The surface this nanobody covers is a patch of helices and adjoining loops, where small and hydrophobic residues lie among charged ones. It belongs to the target, a Replication protein A C-terminal domain-containing protein from a Deltaproteobacteria bacterium. Every structure and binding outcome here is a computer prediction, with nothing measured in a laboratory.

Target sequence: MKPAEKPARKRVISRKTAGSTGSETVLGIIKKHKKGIDVSQLKAKTGFNDKKIRNIVHRASKQGKIKRIGRGLYVMA

Starting nanobody: DVQLVESGGGLVQPGGSLRLSCAASESIARFKLMAWYRQGPGEQRELVAVILLSGSADYADSVKGRFTISRDNAKNMVYLLMSNLRPEDTAVYYCNRLLKEPWGQGTQVTVSS

A model of the two together, with the target as the first chain:
């Protein structure tokens, strides 16, 4: 759910570079793992730190792009 | 299938620099995501860097600040500029579309005194 509020965003680029590219990477990996993949495996496969992986999966889940299934695994929604 | 041919590897001293190249059999302008991976002796293949079609890039923590991925859509090339190389960067480096078969042969980078 994306609110229609105006994001007066002057801080336009630095977050986008790290978050956007990293998000697409993590989503691409999740897509390849039809049976699910957890944060530890995502960390190992990307070399991204734990916080970055958790932030990415949290946002992607809230956006409905992925879902968590049993045992902390993520799959495409 | 897209064929990817890696080149530019070699033997380099710690602290040195190399630029790896990746030539694609199809226009890379079609690919949202291009990536470099590496595989050290006895290790699993690991992601090094990714770049979106927009030019936005991201890196594994171990290489951040030392490596730069770039793409040249006009020349159909992807590059990895490696600086301040360390022995742990020794690996076969692969270009890929994010874990897509088939993999190329890779290019060996050896960092040794």
């Amino acid at each position: 759910m994306k609110p229609a509020e105006k994001p007066a965003r002057k801080r336009v680029i630095s977050r986008k570079t790290a978050g956007s590219t990293g998000s697409e990477t993590v989503l691409g990996i999740i897509k390849k793992h039809k049976k699910g993949i957890d944060v530890s495996q995502l960390k190992a496969k990307t070399g991204f730190n734990d916080k970055k992986i958790r932030n990415i999966v949290h946002r992607a889940s809230k956006q409905g792009k992925i879902k968590r299934i049993g045992r902390g695994l993520y799959v495409m929604a | 299938d897209v064929q990817l041919v890696e080149s530019g590897g070699g033997l380099v001293q710690p602290g040195g620099s190399l630029r790896l190249s990746c030539a694609a059999s199809e226009s890379i302008a079609r690919f949202k995501l291009m990536a470099w991976y590496r595989q050290g002796p006895g290790e699993q293949r690991e992601l090094v860097a990714v770049i979106l079609l927009s030019g936005s890039a991201d890196y594994a923590d171990s290489v951040k600040g030392r490596f730069t991925i770039s793409r040249d859509n006009a020349k159909n090339m992807v590059y990895l500029l490696m600086s301040n190389l360390r022995p742990e960067d020794t690996a076969v480096y692969y270009c890929n579309r994010l874990l897509k078969e088939p993999w190329g042969q890779g290019t060996q980078v050896t960092v040794s005194s």

Residues are numbered sequentially along each chain, without an antibody numbering scheme. In the starting design, the binder's CDR1 meets target E24, CDR2 reaches from target T21 to F48 and K52, and CDR3 lies against target T25 and G28. Framework residues cover target T46, G47 and N49. Each mutant is made from the baseline, meaning the best design so far, and all substitutions are in the binder.

## Positions 50 and 100

What happens when V50H in CDR2 is paired with K100R in CDR3?

Predicted affinity falls sharply. In the baseline, binder V50 rests on target T25, and binder K100 sits near another positive charge, target K32. The mutant cannot be placed reliably, so its contacts are unknown. Histidine may be too large and polar for the valine's space, while arginine would leave the charge repulsion in place.

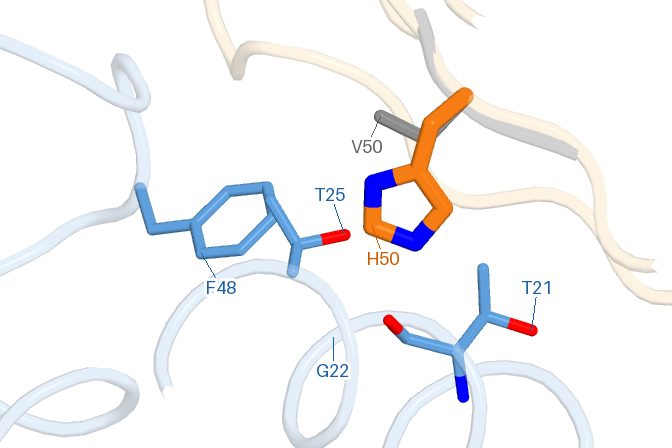
V50H is laid onto the baseline pose near target T21, G22, T25 and F48, with the old side chain gray, the new one orange and target residues blue. Dashes in these pictures mark polar contacts in a single prediction; a bond that most other predictions lack is treated as absent in the text.

## Positions 56, 58 and 59

How does CDR2 take S56I+D58Y+Y59V?

The result is a large predicted loss, with no dependable pose. Binder D58 normally forms a salt bridge with target K52, hydrogen-bonds to the G22 backbone and lies against T21 and F48. Tyrosine removes the charge and adds bulk, making it a plausible culprit. However, binder S56, with its backbone hydrogen bond to target T21, and binder Y59, which grazes target F48, change too.

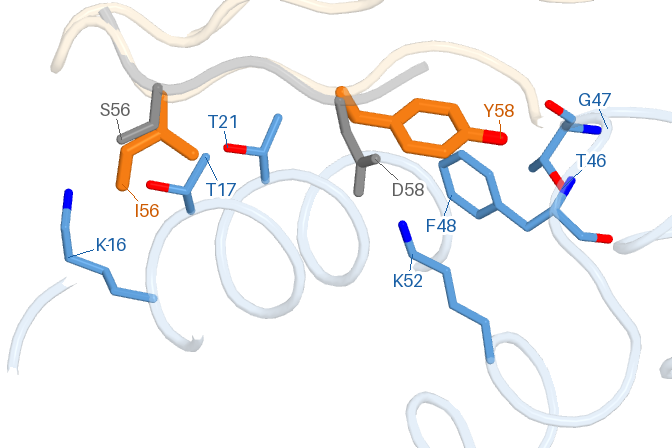
D58Y and S56I are overlaid on the baseline pose beside target T21, F48 and K52.

## Positions 56, 59 and 98

Where does S56P+Y59K+L98F, spanning CDR2 and CDR3, leave the design?

It comes out far behind in the prediction, and its placement is uncertain. Binder L98 sits against target T25 and G28, where a rigid ring may fit poorly. Proline restricts the backbone where binder S56 bonds to target T21, and Y59K adds positive charge near a lysine-rich target. Any of these could contribute.

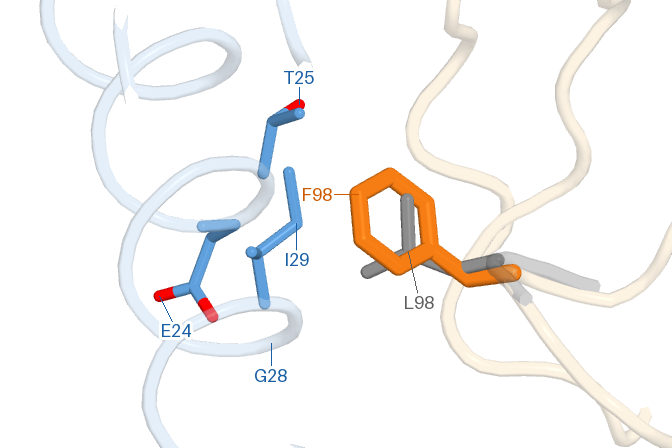
L98F is superimposed on the baseline pose near target T25, G28 and I29.

## Positions 50, 56 and 99

Does predicted affinity rise or fall with V50H+S56Q+L99S?

It falls steeply, and no reliable complex emerges. Histidine again replaces the valine facing target T25, glutamine lengthens the side chain beside target T21, and serine replaces a CDR3 leucine that only brushes target I29 and K32. Both mutants containing V50H fare badly, which casts suspicion on it without isolating it.

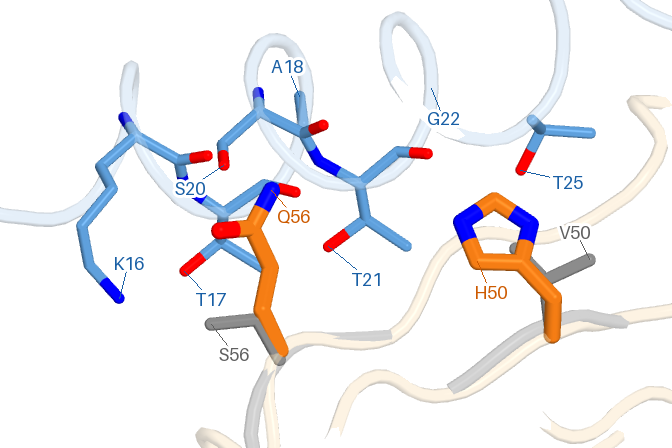
V50H and S56Q are placed on the baseline pose with target S20, T21, G22 and T25.

## Positions 52 and 56

What does L52V+S56P do in CDR2?

This mutant comes out behind in the prediction, so the starting design remains the baseline. Valine shortens the leucine that leans on target T21 and E24, and proline may distort the backbone that bonds to T21. Without a trustworthy pose, neither explanation can be checked.

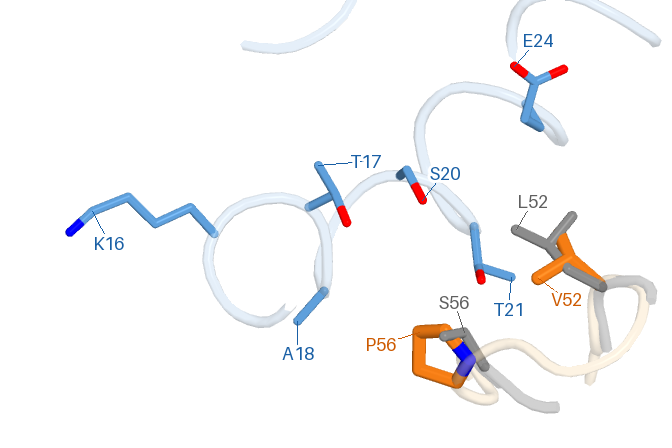
S56P and L52V appear beside target S20, T21 and E24.

## Positions 57, 99 and 100

What follows from A57T+L99E+K100E, with one substitution in CDR2 and two in CDR3?

Predicted affinity rises sharply, and all three substitutions enter the baseline. Where binder L99 made only glancing contact, E99 hydrogen-bonds to target H33 and forms a salt bridge with target K45. Binder E100 turns the repulsion with target K32 into another salt bridge. Matching this basic patch probably explains the gain, since binder T57, like the alanine before it, hardly meets target T21.

Elsewhere, binder L47 gains a backbone-to-backbone hydrogen bond with target K45, and binder L98 reaches target I29. Binder S56 loses its bond to target T21.

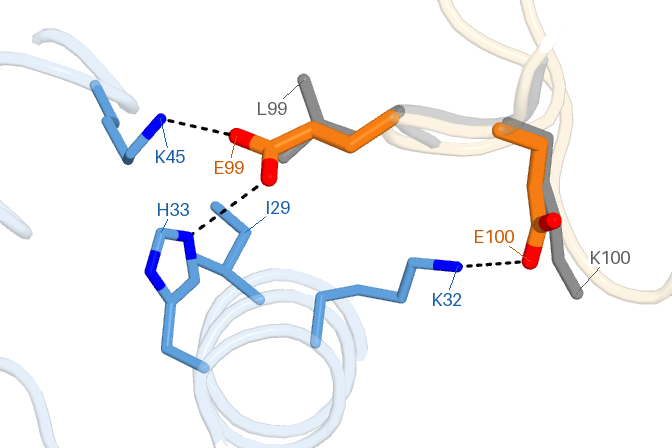
L99E and K100E are shown with target I29, K32, H33 and K45.

## Positions 57, 98 and 99

How does the new baseline respond to T57S+L98I+E99P?

It suffers a large predicted loss. Binder P99 touches target K32 but gives up the glutamate's bonds to H33 and K45. Binder I98, branched closer to the backbone than leucine, keeps target G28 but loses T25 and I29. Position 57 stays marginal. Binder V50 gains packing against target T25 and binder S56 recovers its bond to target T21, apparently too little to compensate.

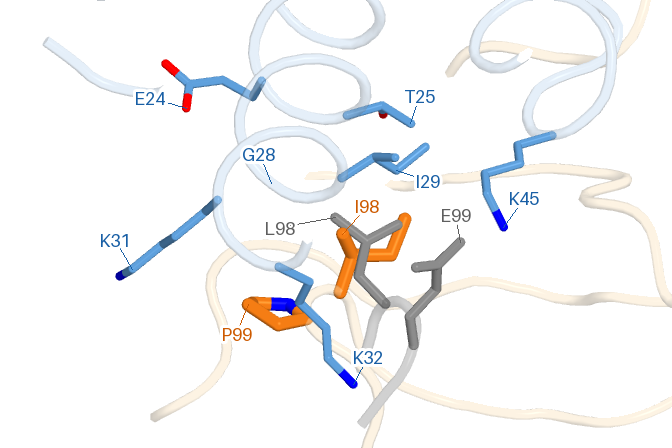
L98I and E99P are drawn with target T25, G28, I29, K32 and K45.

## Positions 57, 99 and 101

Does T57A+E99L+E101D come out ahead or behind?

The prediction puts it far behind, with no settled pose. Two substitutions restore starting residues, and the third shortens a CDR3 glutamate that has no steady target contact. Of the three replaced residues, only binder E99 is firmly engaged, so losing its bonds to target H33 and K45 is the likeliest cause. Keeping binder E100 does not rescue this mutant.

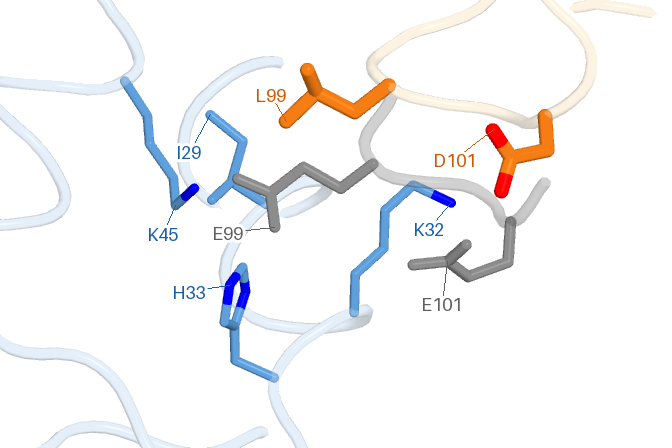
E99L and E101D are seen with target I29, K32, H33 and K45.

## Positions 56, 59 and 98 again

What is the effect of S56G+Y59R+L98Y?

Predicted affinity drops a long way, and the binder's placement is unclear. Binder S56 and Y59 make little contact in the baseline, whereas L98 nestles against target T25, G28 and I29. As with phenylalanine earlier, an aromatic ring may be too big there. Both mutants also put a positive residue at binder position 59, so the two explanations cannot be separated.

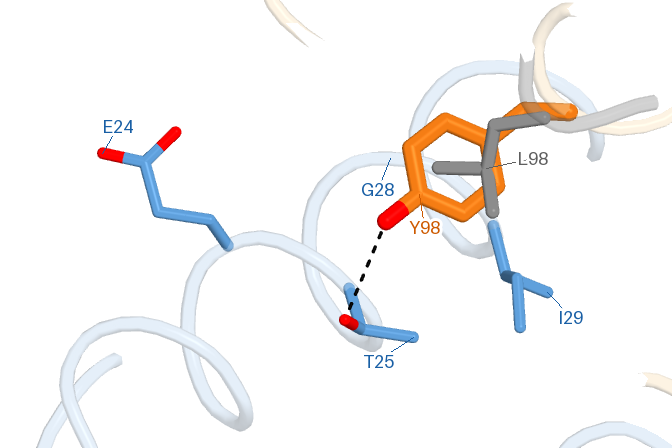
L98Y is shown beside target E24, T25, G28 and I29.

## Positions 52 and 56 again

What comes of shrinking two CDR2 residues with L52A+S56G?

There is a predicted gain, and both substitutions are carried forward. Binder A52 gives up most of the leucine's contact with target T21 and E24, but G56 restores the backbone hydrogen bond to T21. Binder D58 now presses against target G22 and binder E99 against target K32, although the binder's own K32 loses its salt bridge with target E24. Glycine's flexibility, perhaps helped by the room alanine leaves, may let the loop settle better.

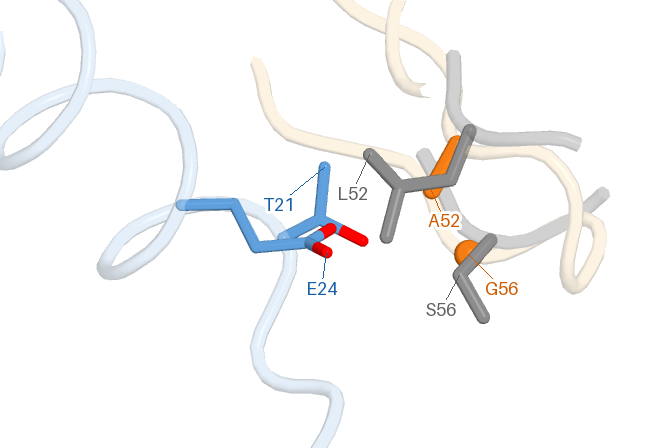
L52A and S56G appear with target T21 and E24.

## Positions 56, 57 and 58

How do three consecutive CDR2 substitutions, G56Y+T57L+D58M, fare?

They bring a heavy predicted loss and leave the pose unresolved. Methionine cannot reproduce the aspartate's salt bridge with target K52 and is a poor partner for the target G22 backbone. Tyrosine and leucine also add bulk near target T21, so the blame may be shared.

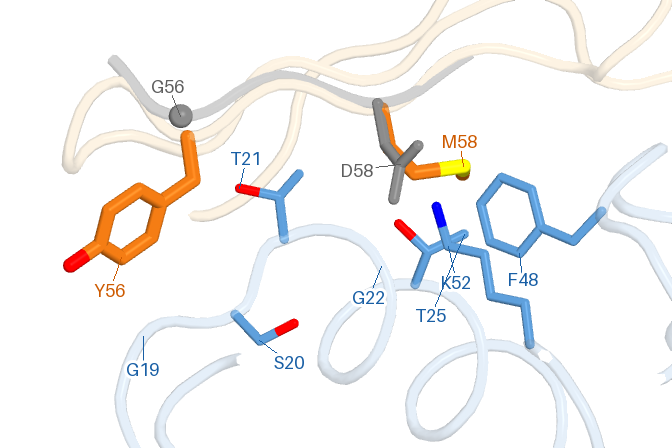
D58M and G56Y are laid over the baseline pose near target T21, G22, F48 and K52.

## Positions 56 and 100

Which way does G56F+E100N move the prediction?

Predicted affinity falls. Binder F56 keeps the backbone hydrogen bond to target T21, so a large residue here need not break it. Neutral N100, however, only skims target K32, where glutamate made a salt bridge. That lost charge pair is the most visible explanation, though replacing glycine may carry its own cost.

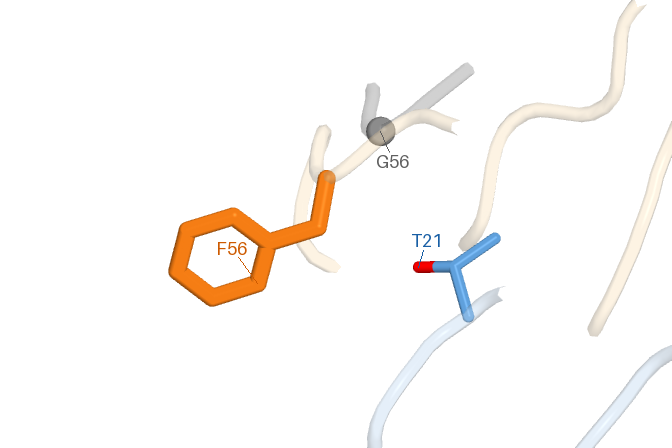
G56F is drawn next to target T21.

## Another pairing at 52 and 56

What happens with A52L+G56E in CDR2?

The mutant lands far behind in the prediction. Binder L52 again lies against target T21 and E24, and binder K32 regains its salt bridge with E24. Binder E56 keeps the backbone bond to target T21 while adding packing and further hydrogen bonding there. Only the packing of binder D58 against target G22 is lost, so the contacts do not readily explain such a large fall.

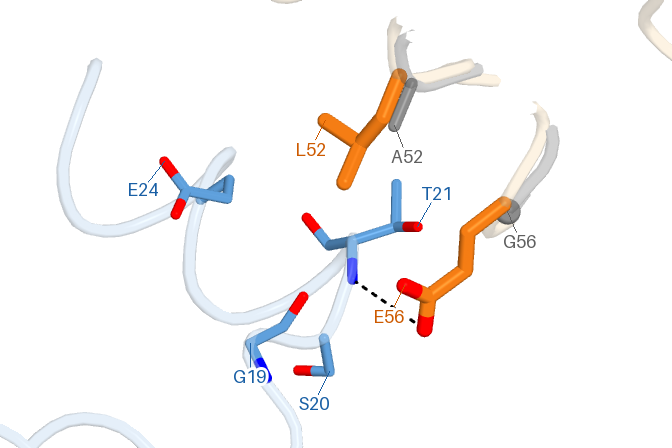
G56E and A52L are shown with target G19, S20, T21 and E24.

## Positions 33, 56 and 58

How does L33M+G56D+D58P, across CDR1 and CDR2, compare with the baseline?

Predicted affinity is much lower, and no convincing pose is found. Methionine replaces the leucine resting on target E24, while proline removes the carboxylate that links binder position 58 to target G22 and K52. A new aspartate two residues away apparently cannot stand in for it, although proline could also deform the backbone.

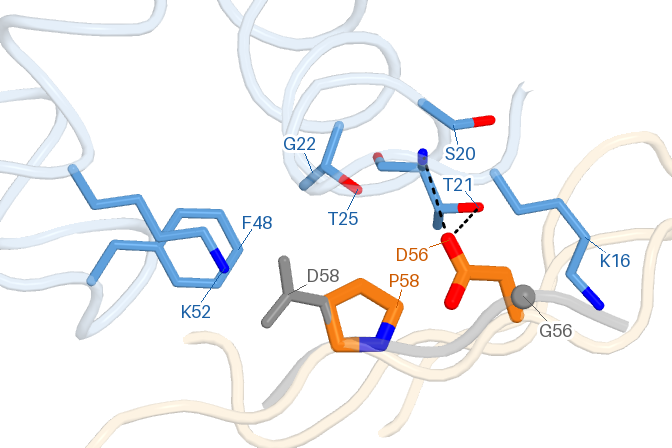
D58P and G56D appear near target T21, G22, F48 and K52.

## Positions 33, 52 and 57

What does L33F+A52M+T57D bring to the same two loops?

It comes out ahead in the prediction and becomes the baseline. Binder F33 covers target T25 as well as E24, and M52 lies against target T21 and E24, which alanine scarcely reached. Binder D57 makes a backbone hydrogen bond to T21, which threonine only grazed.

Binder K32 also recovers its salt bridge with target E24, while binder V50 and E99 gain packing against target T25 and K45, respectively. Fuller coverage of the helix is a reasonable explanation, but no single substitution can take the credit.

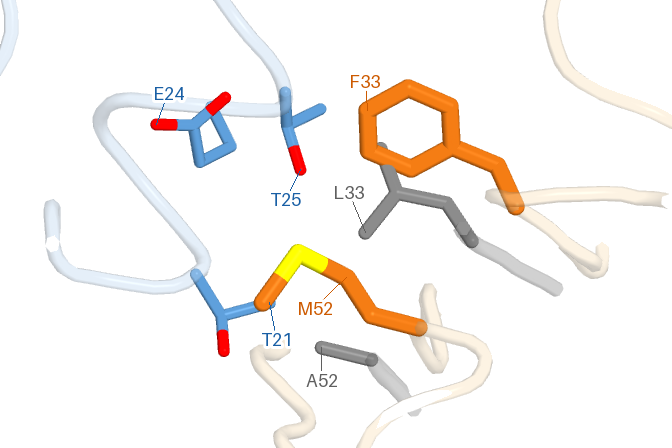
L33F and A52M are drawn with target T21, E24 and T25.

## Positions 32, 33 and 56

Where does K32Y+F33L+G56S stand against this baseline?

It shows a large predicted loss. In CDR1, binder Y32 touches target E24 but cannot form the lysine's salt bridge, and L33 keeps target E24 while losing T25. Binder S56 makes a backbone hydrogen bond to target T21, which G56 only brushes in this baseline, but that does not appear to offset the other changes.

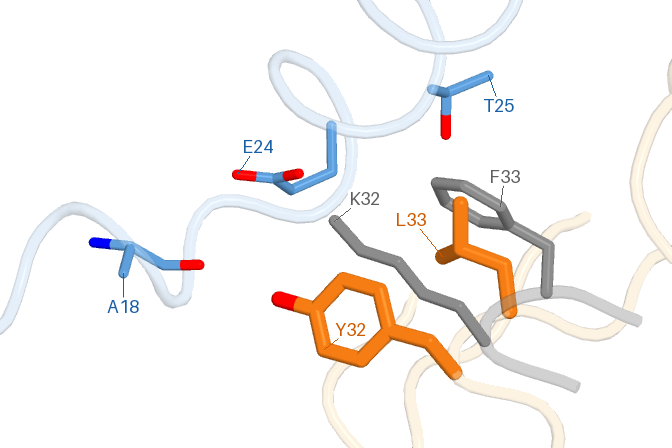
F33L and K32Y are seen beside target A18, E24 and T25.

## What the predictions favor

The best design overall is L33F+L52M+S56G+A57D+L99E+K100E relative to the start. Its predicted affinity is far higher, and its interface is modelled with confidence.

Final nanobody: DVQLVESGGGLVQPGGSLRLSCAASESIARFKFMAWYRQGPGEQRELVAVIMLSGGDDYADSVKGRFTISRDNAKNMVYLLMSNLRPEDTAVYYCNRLEEEPWGQGTQVTVSS

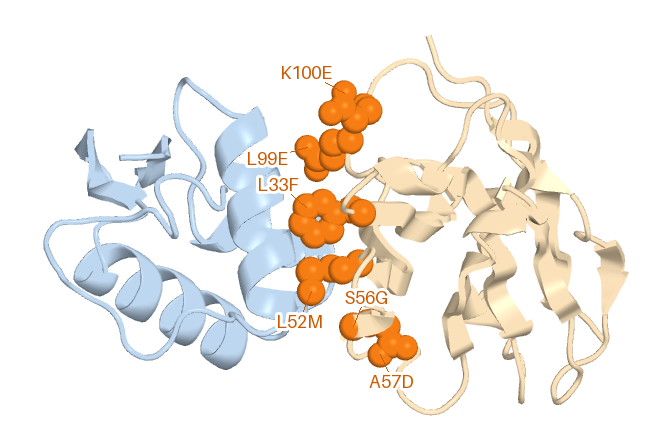
The whole final complex shows the target in pale blue and the binder in pale orange, with side chains that differ from the start as orange spheres.

The predictions favor acidic side chains facing the target's lysines: binder E99 at target K45 and H33, E100 at target K32, and D58 at target K52 and the G22 backbone. Target E24 takes the opposite charge, supplied by binder K32, although one predicted gain comes despite losing that bridge.

Along the target helix from T21 to I29, they favor hydrophobic packing from binder F33, V50, M52 and L98, with glycine at position 56 and a backbone hydrogen bond from D57 to target T21. Framework residues L47, A60 and D61, which are never varied, hold the target stretch from K45 to N49.

Predicted losses accompany removing the binder's acids at 58, 99 or 100, replacing L98 or G56, and placing histidine at 50 or a positive residue at 59. Because every mutant combines substitutions, these are patterns rather than isolated effects. Overall, the predictions favor matched charges around a closely fitted hydrophobic center, and added contacts alone do not guarantee a gain.